Mutating a minibinder against a bacterial heme NO-binding domain

The surface covered by the binder was a stretch of helices and connecting loops on a bacterial heme NO-binding domain-containing protein, with both hydrophobic and positively charged side chains. The binder was a helical minibinder of 64 residues. All structures and outcomes here were computed predictions, judged at the interface, and none was measured.

Target sequence: MKTQALHIKGTAVLDTMEAIKARAGKEELERIFAHLDEQTREILQPPISPSSWYSCAAFARFLEADIRETAGGNAEELIKRAEIVIAKQLTGIYKIFVKLGSPEFVIRRIAAVHSTYFDGVQIIPEMEGPHSARIQYVGFSREHRIMGFVILGFFKKALEISGAKKVDVHFTVPTEAGEKFCELALLWE

Starting binder sequence: NPPKKLPADMSKEELIEFRGRMKANKHKLDKEEYKLYRRMLREVRKQLRERFGYEPPFTEDEAD

The two are predicted to dock like this:
């Protein structure tokens, strides 16, 4: 099969590290690094180049270390943190696209953006009705599971900004038990 | 961050739908956002005209 690992764009890695520094300071980022296994630390050692590709599994292990050290292992905290990050990243004209776009428009645009941040992942959004969607990230596996929480937060906040009410985001298929994808469900009013 | 630039990477149908949604929801915008909306409305018209030969009815929000 393939020995080809999934990769994440350096831009996404840098944005995450900058968000940690902004939230909790440089010392917290250093503490997270101190708790990484040696291989992950070597892969993600600064400087990170925004144009390069990094092991997605290593990035997932970085996120796990972050949550272990800063949130008692509660991966759902990544949902809340991602909501803050995307709200901060949506400025100027892009905010208008999200604020005035339909939920379907927003979902498809975010999926398209995410397709540029991953190598080896196929992202398949599907509307199930005017207030419901599913999104598959084909290529993720158990070792990438934690990244799904970040993704849930991005979609939740973006839908809220677009005016959707009572937004519910959750996994319908987590990347556990050997699945070769994750699937997210998005519901709103 | 994305390599593609909105609205240039949107389809004709997406542009038409987005134009309609912008107009219907402009009341959600503050003064500075309204200026950006007007600019976006003009850019969407430009894309529709230049890429697809389509001229939607003109509105006052597209003036200036």
């Amino acid at each position: 099969m393939k020995t080809q690992a999934l990769h994440i764009k350096g831009t996404a890695v840098l944005d995450t590290m900058e968000a940690i520094k902004a939230r909790a300071g440089k010392e917290e980022l250093e503490r997270i690094f101190a708790h990484l296994d040696e291989q992950t630390r070597e892969i993600l050692q600064p400087p990170i180049s925004p144009s390069s590709w990094y092991s997605c599994a290593a990035f997932a292990r970085f996120l796990e270390a972050d949550i272990r050290e800063t949130a008692g292992g509660n991966a759902e905290e990544l949902i809340k943190r991602a909501e803050i990050v995307i709200a901060k990243q949506l400025t100027g004209i892009y905010k208008i696209f999200v604020k005035l776009g339909s939920p379907e428009f927003v979902i498809r645009r975010i999926a398209a953006v995410h397709s540029t941040y991953f190598d080896g992942v196929q992202i398949i959004p599907e509307m199930e009705g005017p207030h419901s969607a599913r999104i598959q990230y084909v290529g993720f596996s158990r070792e990438h599971r934690i990244m799904g929480f970040v993704i849930l937060g991005f979609f939740k906040k973006a839908l809220e900004i677009s005016g959707a009410k009572k937004v519910d985001v959750h996994f319908t298929v987590p990347t556990e038990a050997g699945e070769k994808f994750c699937e997210l469900a998005l519901l709103w009013e | 961050n994305p390599p593609k630039k909105l609205p240039a990477d949107m389809s004709k149908e997406e542009l038409i739908e987005f134009r309609g949604r912008m107009k219907a929801n402009k009341h959600k915008l503050d003064k500075e956002e309204y200026k950006l909306y007007r600019r976006m409305l003009r850019e969407v018209r430009k894309q529709l005209r230049e890429r697809f030969g389509y001229e939607p009815p003109f509105t006052e929000d597209e003036a200036d």

The first step made the binder mutations L6→R and M40→E, and predicted binding trailed that of the starting design. Both replaced hydrophobic helix residues with charged ones, but neither design could be placed reliably on the target, so contacts could not explain the difference. The start remained the working design.

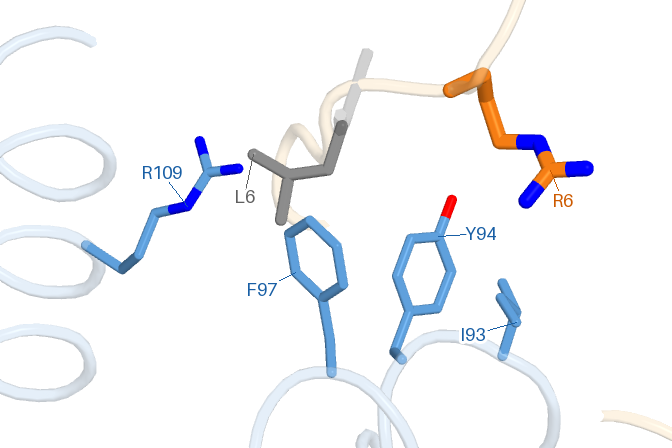
Binder L6→R near target I93, Y94, F97 and R109, with the old side chain gray, the new one orange and target residues blue. Throughout, dashed lines are the polar contacts of just the one model drawn; some don't hold up in repeat predictions, and the text doesn't count them.

Next came R21→L in the second helix, which produced tighter predicted binding. The binder now took up a defined position, with L21 resting against target S102 and F105. Leucine probably suited the aromatic ring better than arginine, whose charge may also have been unwelcome near target R108 and R109. This became the working design.

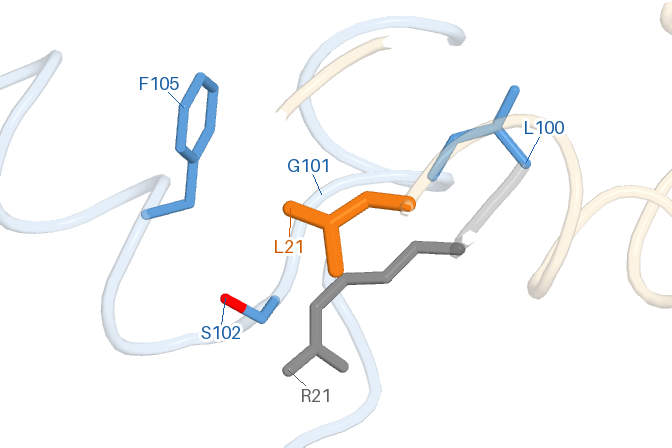
Binder R21→L with target L100, G101, S102 and F105.

With D9→K and L29→R, both in loops, computed affinity declined steeply. Binder D9 had formed a salt bridge with target R109, and L29 had lain against target L100; the variant had no dependable placement. Reversing the charge beside an arginine and charging a hydrophobic contact were both plausible causes. Neither mutation was kept.

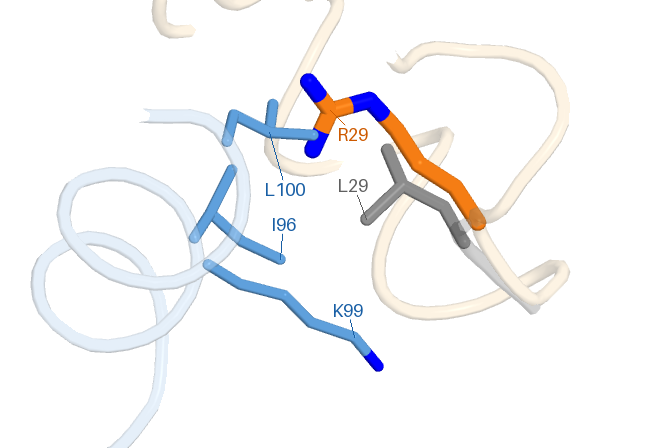
Binder L29→R, overlaid on the earlier design's pose, with target I96, K99 and L100.

Owing to L29→A and E33→G together, the modelled complex weakened greatly. Binder L29 had touched target L100, while E33, in the third helix, had leaned on target I96 and paired with K99. The shortened side chains offered little to replace those contacts, and glycine may also have loosened the helix. The binder's position became uncertain, and the pair was dropped.

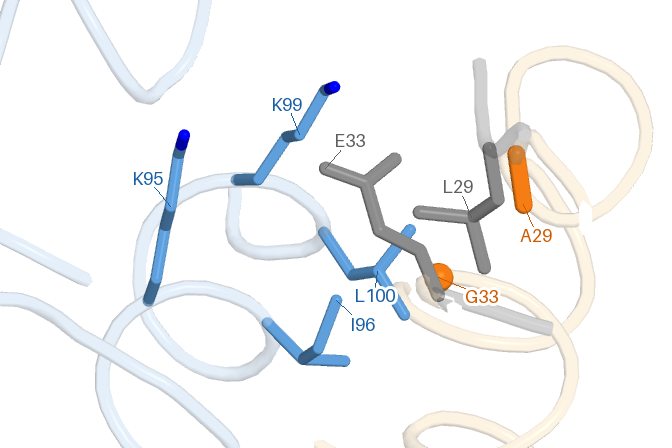
Binder E33→G and L29→A, overlaid on the earlier design's pose, with target K95, I96, K99 and L100.

The variant carrying E14→Y and E33→Y lost predicted affinity. The two glutamates had formed salt bridges with target R109 and K99 respectively, and with tyrosines there no clear binding mode emerged. Neutral rings were presumably poor substitutes opposite positive side chains, although the two effects could not be separated. Both glutamates stayed.

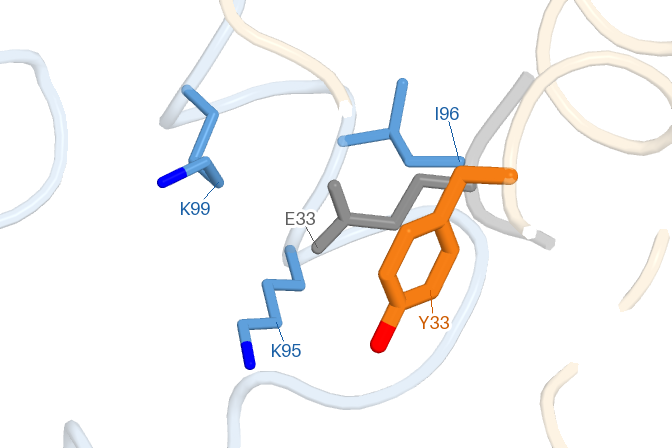
Binder E33→Y with target K95, I96 and K99.

After M10→A and N25→R, predicted binding fell short of the working design's. Binder M10 had reached from its loop to target F97 and F105, whereas alanine only grazed R109. At binder position 25, arginine preserved the contact with target L100 but moved the hydrogen bond from the backbone of L100 to that of G101. Elsewhere, binder L21 gained target G101 and binder L6 lost target Y94. Uncovering the two phenylalanines was a likely cost, though it was not tested alone. The variant was set aside.

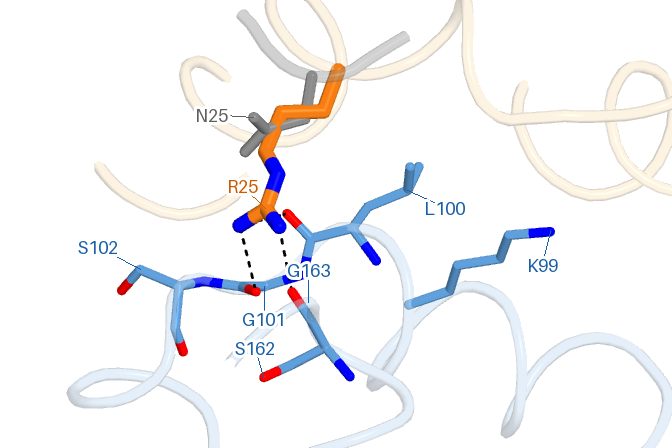
Binder N25→R with target K99, L100, G101 and S162.

The combination of P3→I and L29→E produced far weaker predicted binding. Binder P3 had only brushed target T116 and Y117, L29 had sat against target L100, and the variant could not be positioned with confidence. Arginine, alanine and glutamate at position 29 had now all accompanied large losses, suggesting a need for hydrophobic bulk, though each came with a second mutation. The working design was unchanged.

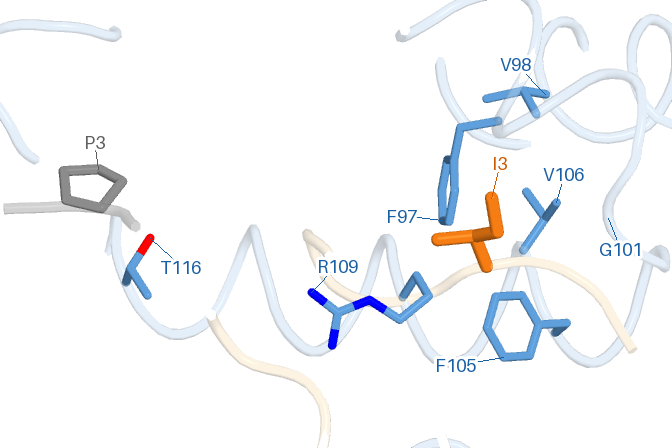
Binder P3→I, overlaid on the earlier design's pose, with target F97, F105, R109 and T116.

With K5→R and F18→Y, affinity improved in silico. Binder K5 had made no consistent contact, and arginine just skimmed target Y94. At position 18, in the second helix, tyrosine retained phenylalanine's packing against target F97 and F105, added L100, and hydrogen-bonded to the backbone of F97. Binder L21 also picked up target G101. A ring whose hydroxyl could reach the backbone seemed well matched to this site, but its share of the gain was not isolated. Both mutations were carried forward.

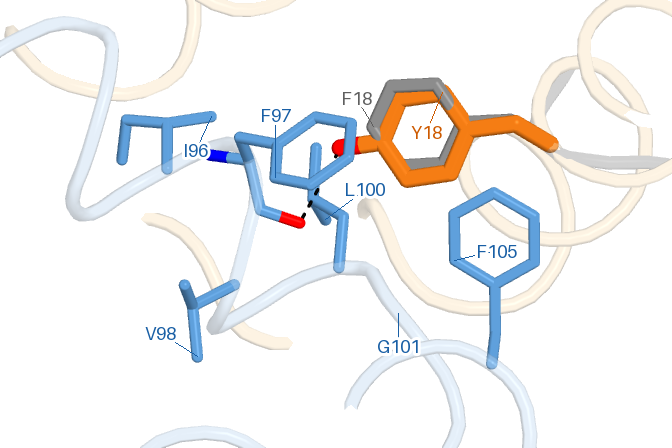
Binder F18→Y with target F97, L100, G101 and F105.

Under E14→Q and Y37→D, the predicted complex weakened sharply, and the binder no longer had a well-defined position. Glutamine lacked the charge with which binder E14 had paired with target R109. Aspartate put a short, charged group where the ring of Y37, in the third helix, had covered target L100. Either could have been costly, and both were discarded.

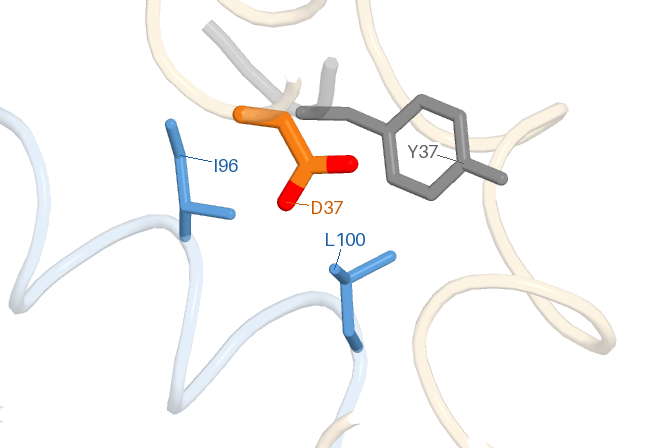
Binder Y37→D with target I96 and L100.

The variant with N25→M and Y37→W lost much of its computed affinity. Both original residues had touched target L100, and binder N25 had also hydrogen-bonded to its backbone. No reliable placement remained. Methionine's side chain could not donate that bond, and tryptophan may have been too large, so hydrophobic bulk alone did not appear sufficient around L100. Neither was adopted.

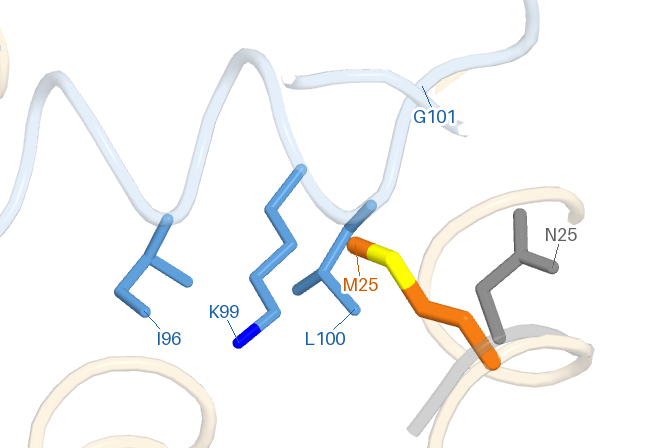
Binder N25→M, overlaid on the earlier design's pose, with target I96, K99, L100 and G101.

Predicted binding by the N1→M variant resembled that of the working design. The terminal asparagine had scarcely reached target Y117, while methionine settled against H114, Y117 and F154, and binder E14 gained target F105. The added contacts brought no clear benefit, perhaps because a mobile chain end was costly to pin down. N1 was retained.

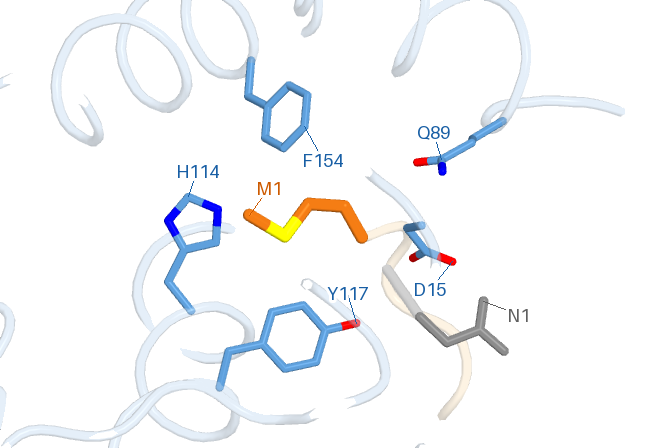
Binder N1→M, with the earlier binder overlaid on the new pose, near target H114, Y117 and F154.

The step E14→D left predicted binding essentially unaltered. The shorter acid exchanged the salt bridge to target R109 for one to R108 and lay against F105. Together with the tyrosine and glutamine variants, this suggested that negative charge mattered more than length here, with either arginine able to serve as partner. The working design kept E14.

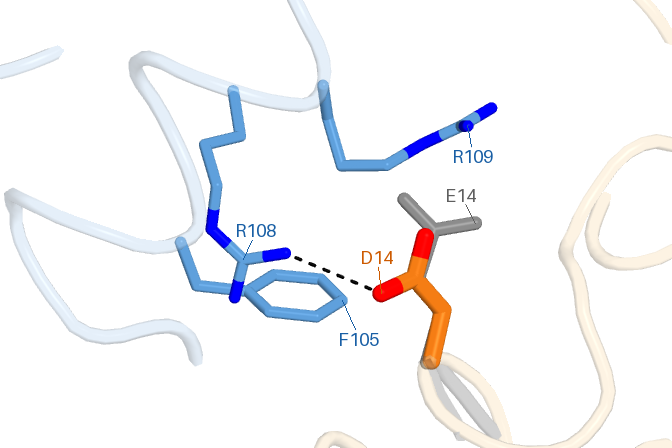
Binder E14→D with target F105, R108 and R109.

With P7→F and L41→I, computed affinity rose above that of the working design. Binder P7, in the first helix, had made no lasting contact, whereas phenylalanine met target F97. Position 41 had no steady contact before or after. Binder P3 shifted from target Y94 to I93, and binder L29 and M40 both gained target I96. Aromatic packing and fuller coverage of the hydrophobic patch could explain the gain, although an indirect effect of I41 remained possible. Both mutations entered the working design.

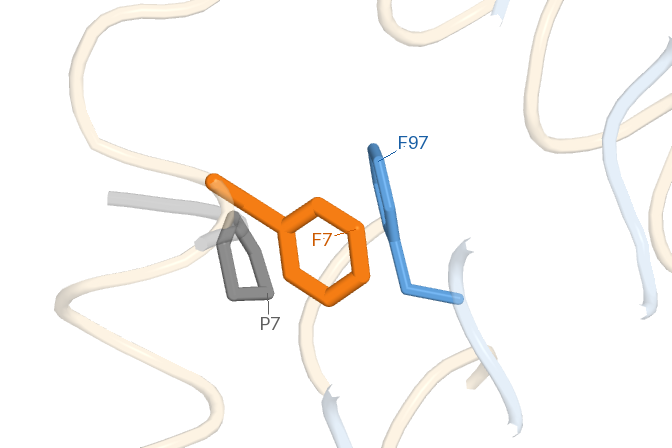
Binder P7→F with target F97.

As a result of R5→M and M40→I, the modelled complex weakened. Neither residue at binder position 5 held a contact in these structures. Binder M40 had spanned target I93, I96 and F97, and isoleucine kept only the first two. The shorter, branched side chain probably lacked methionine's reach, though position 5 could also have contributed. The pair was not kept.

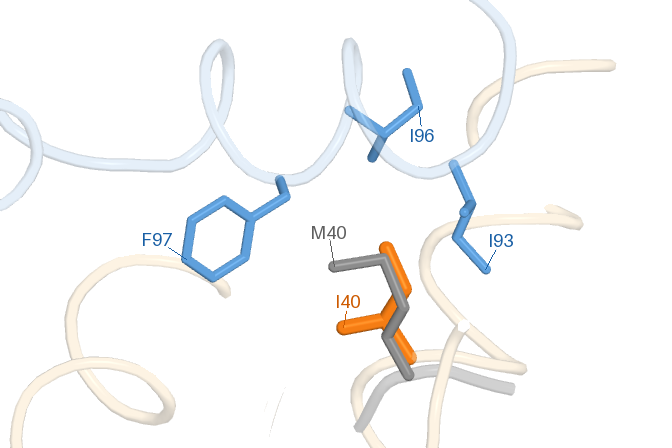
Binder M40→I with target I93, I96 and F97.

The F7→Y variant kept about the same predicted affinity. Either ring rested on target F97 and, unlike at binder position 18, the added hydroxyl found no hydrogen bond to the target. The ring seemed to be the useful part, and F7 stayed.

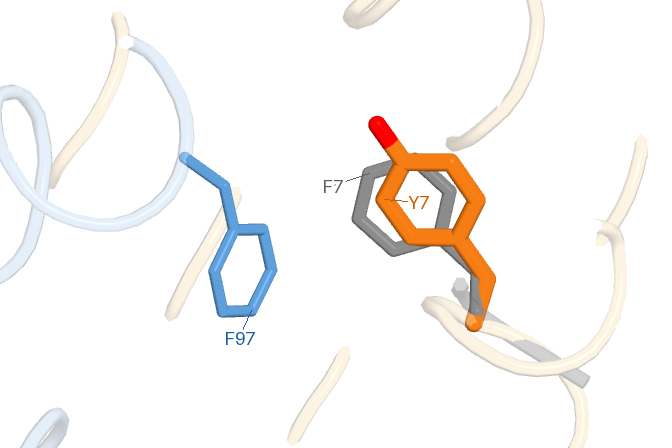
Binder F7→Y with target F97.

With L6→K and L21→E, predicted binding trailed that of the working design. Binder L6 had contacted target I93, Y94 and F97, and lysine gave up I93. Glutamate at position 21 still touched target S102 and F105 and hydrogen-bonded to both the side chain and backbone of S102, but lost G101. The new bonds may not have repaid the lost packing and the cost of drawing charged groups out of water. Both leucines were retained.

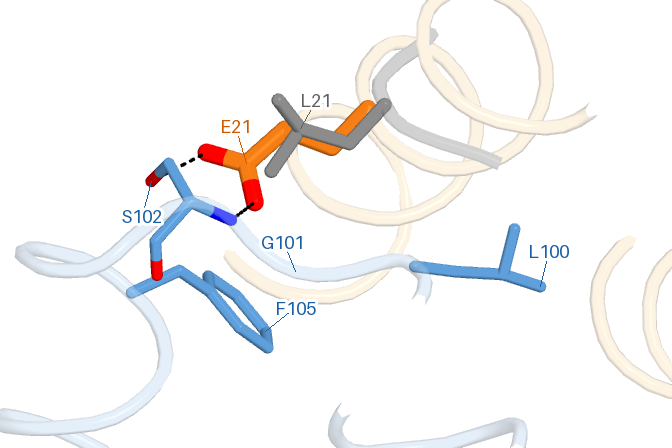
Binder L21→E with target L100, G101, S102 and F105.

The best design overall carried K5→R, P7→F, F18→Y, R21→L and L41→I. It was predicted to bind far better than the start, with a confidently modelled interface.

Final binder sequence: NPPKRLFADMSKEELIEYRGLMKANKHKLDKEEYKLYRRMIREVRKQLRERFGYEPPFTEDEAD

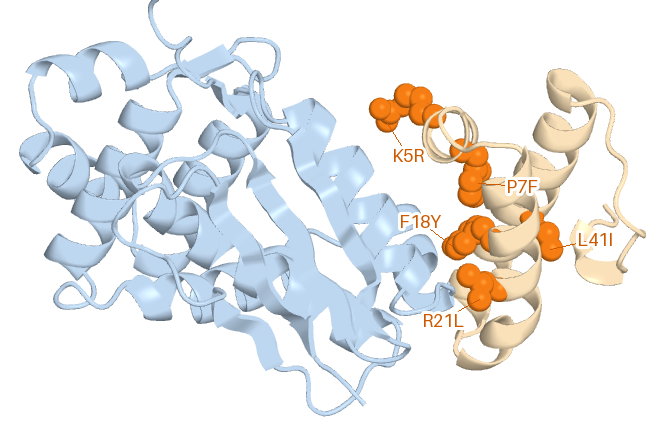
The final complex, with the target pale blue, the binder pale orange and side chains that differ from the start as orange spheres.

The predictions favored a binder that covered target I93, I96, F97, L100 and F105 with well-fitted hydrophobic side chains. On the binder, that meant leucine at 6, 21 and 29, methionine at 10 and 40, phenylalanine or tyrosine at 7, and tyrosine at 18 and 37, with Y18 and N25 hydrogen-bonding to the target backbone. Around this patch they favored acids: binder D9 and E14 facing target R109, E17 facing R108, and E33 facing K99, with aspartate also serving at 14. Only L21 was shown to help on its own, so the other preferences rested mostly on paired mutations and modelled contacts. The predictions argued against charging or shortening the hydrophobic contacts, neutralizing or reversing the acids, and placing bulkier residues at 25 and 37 together.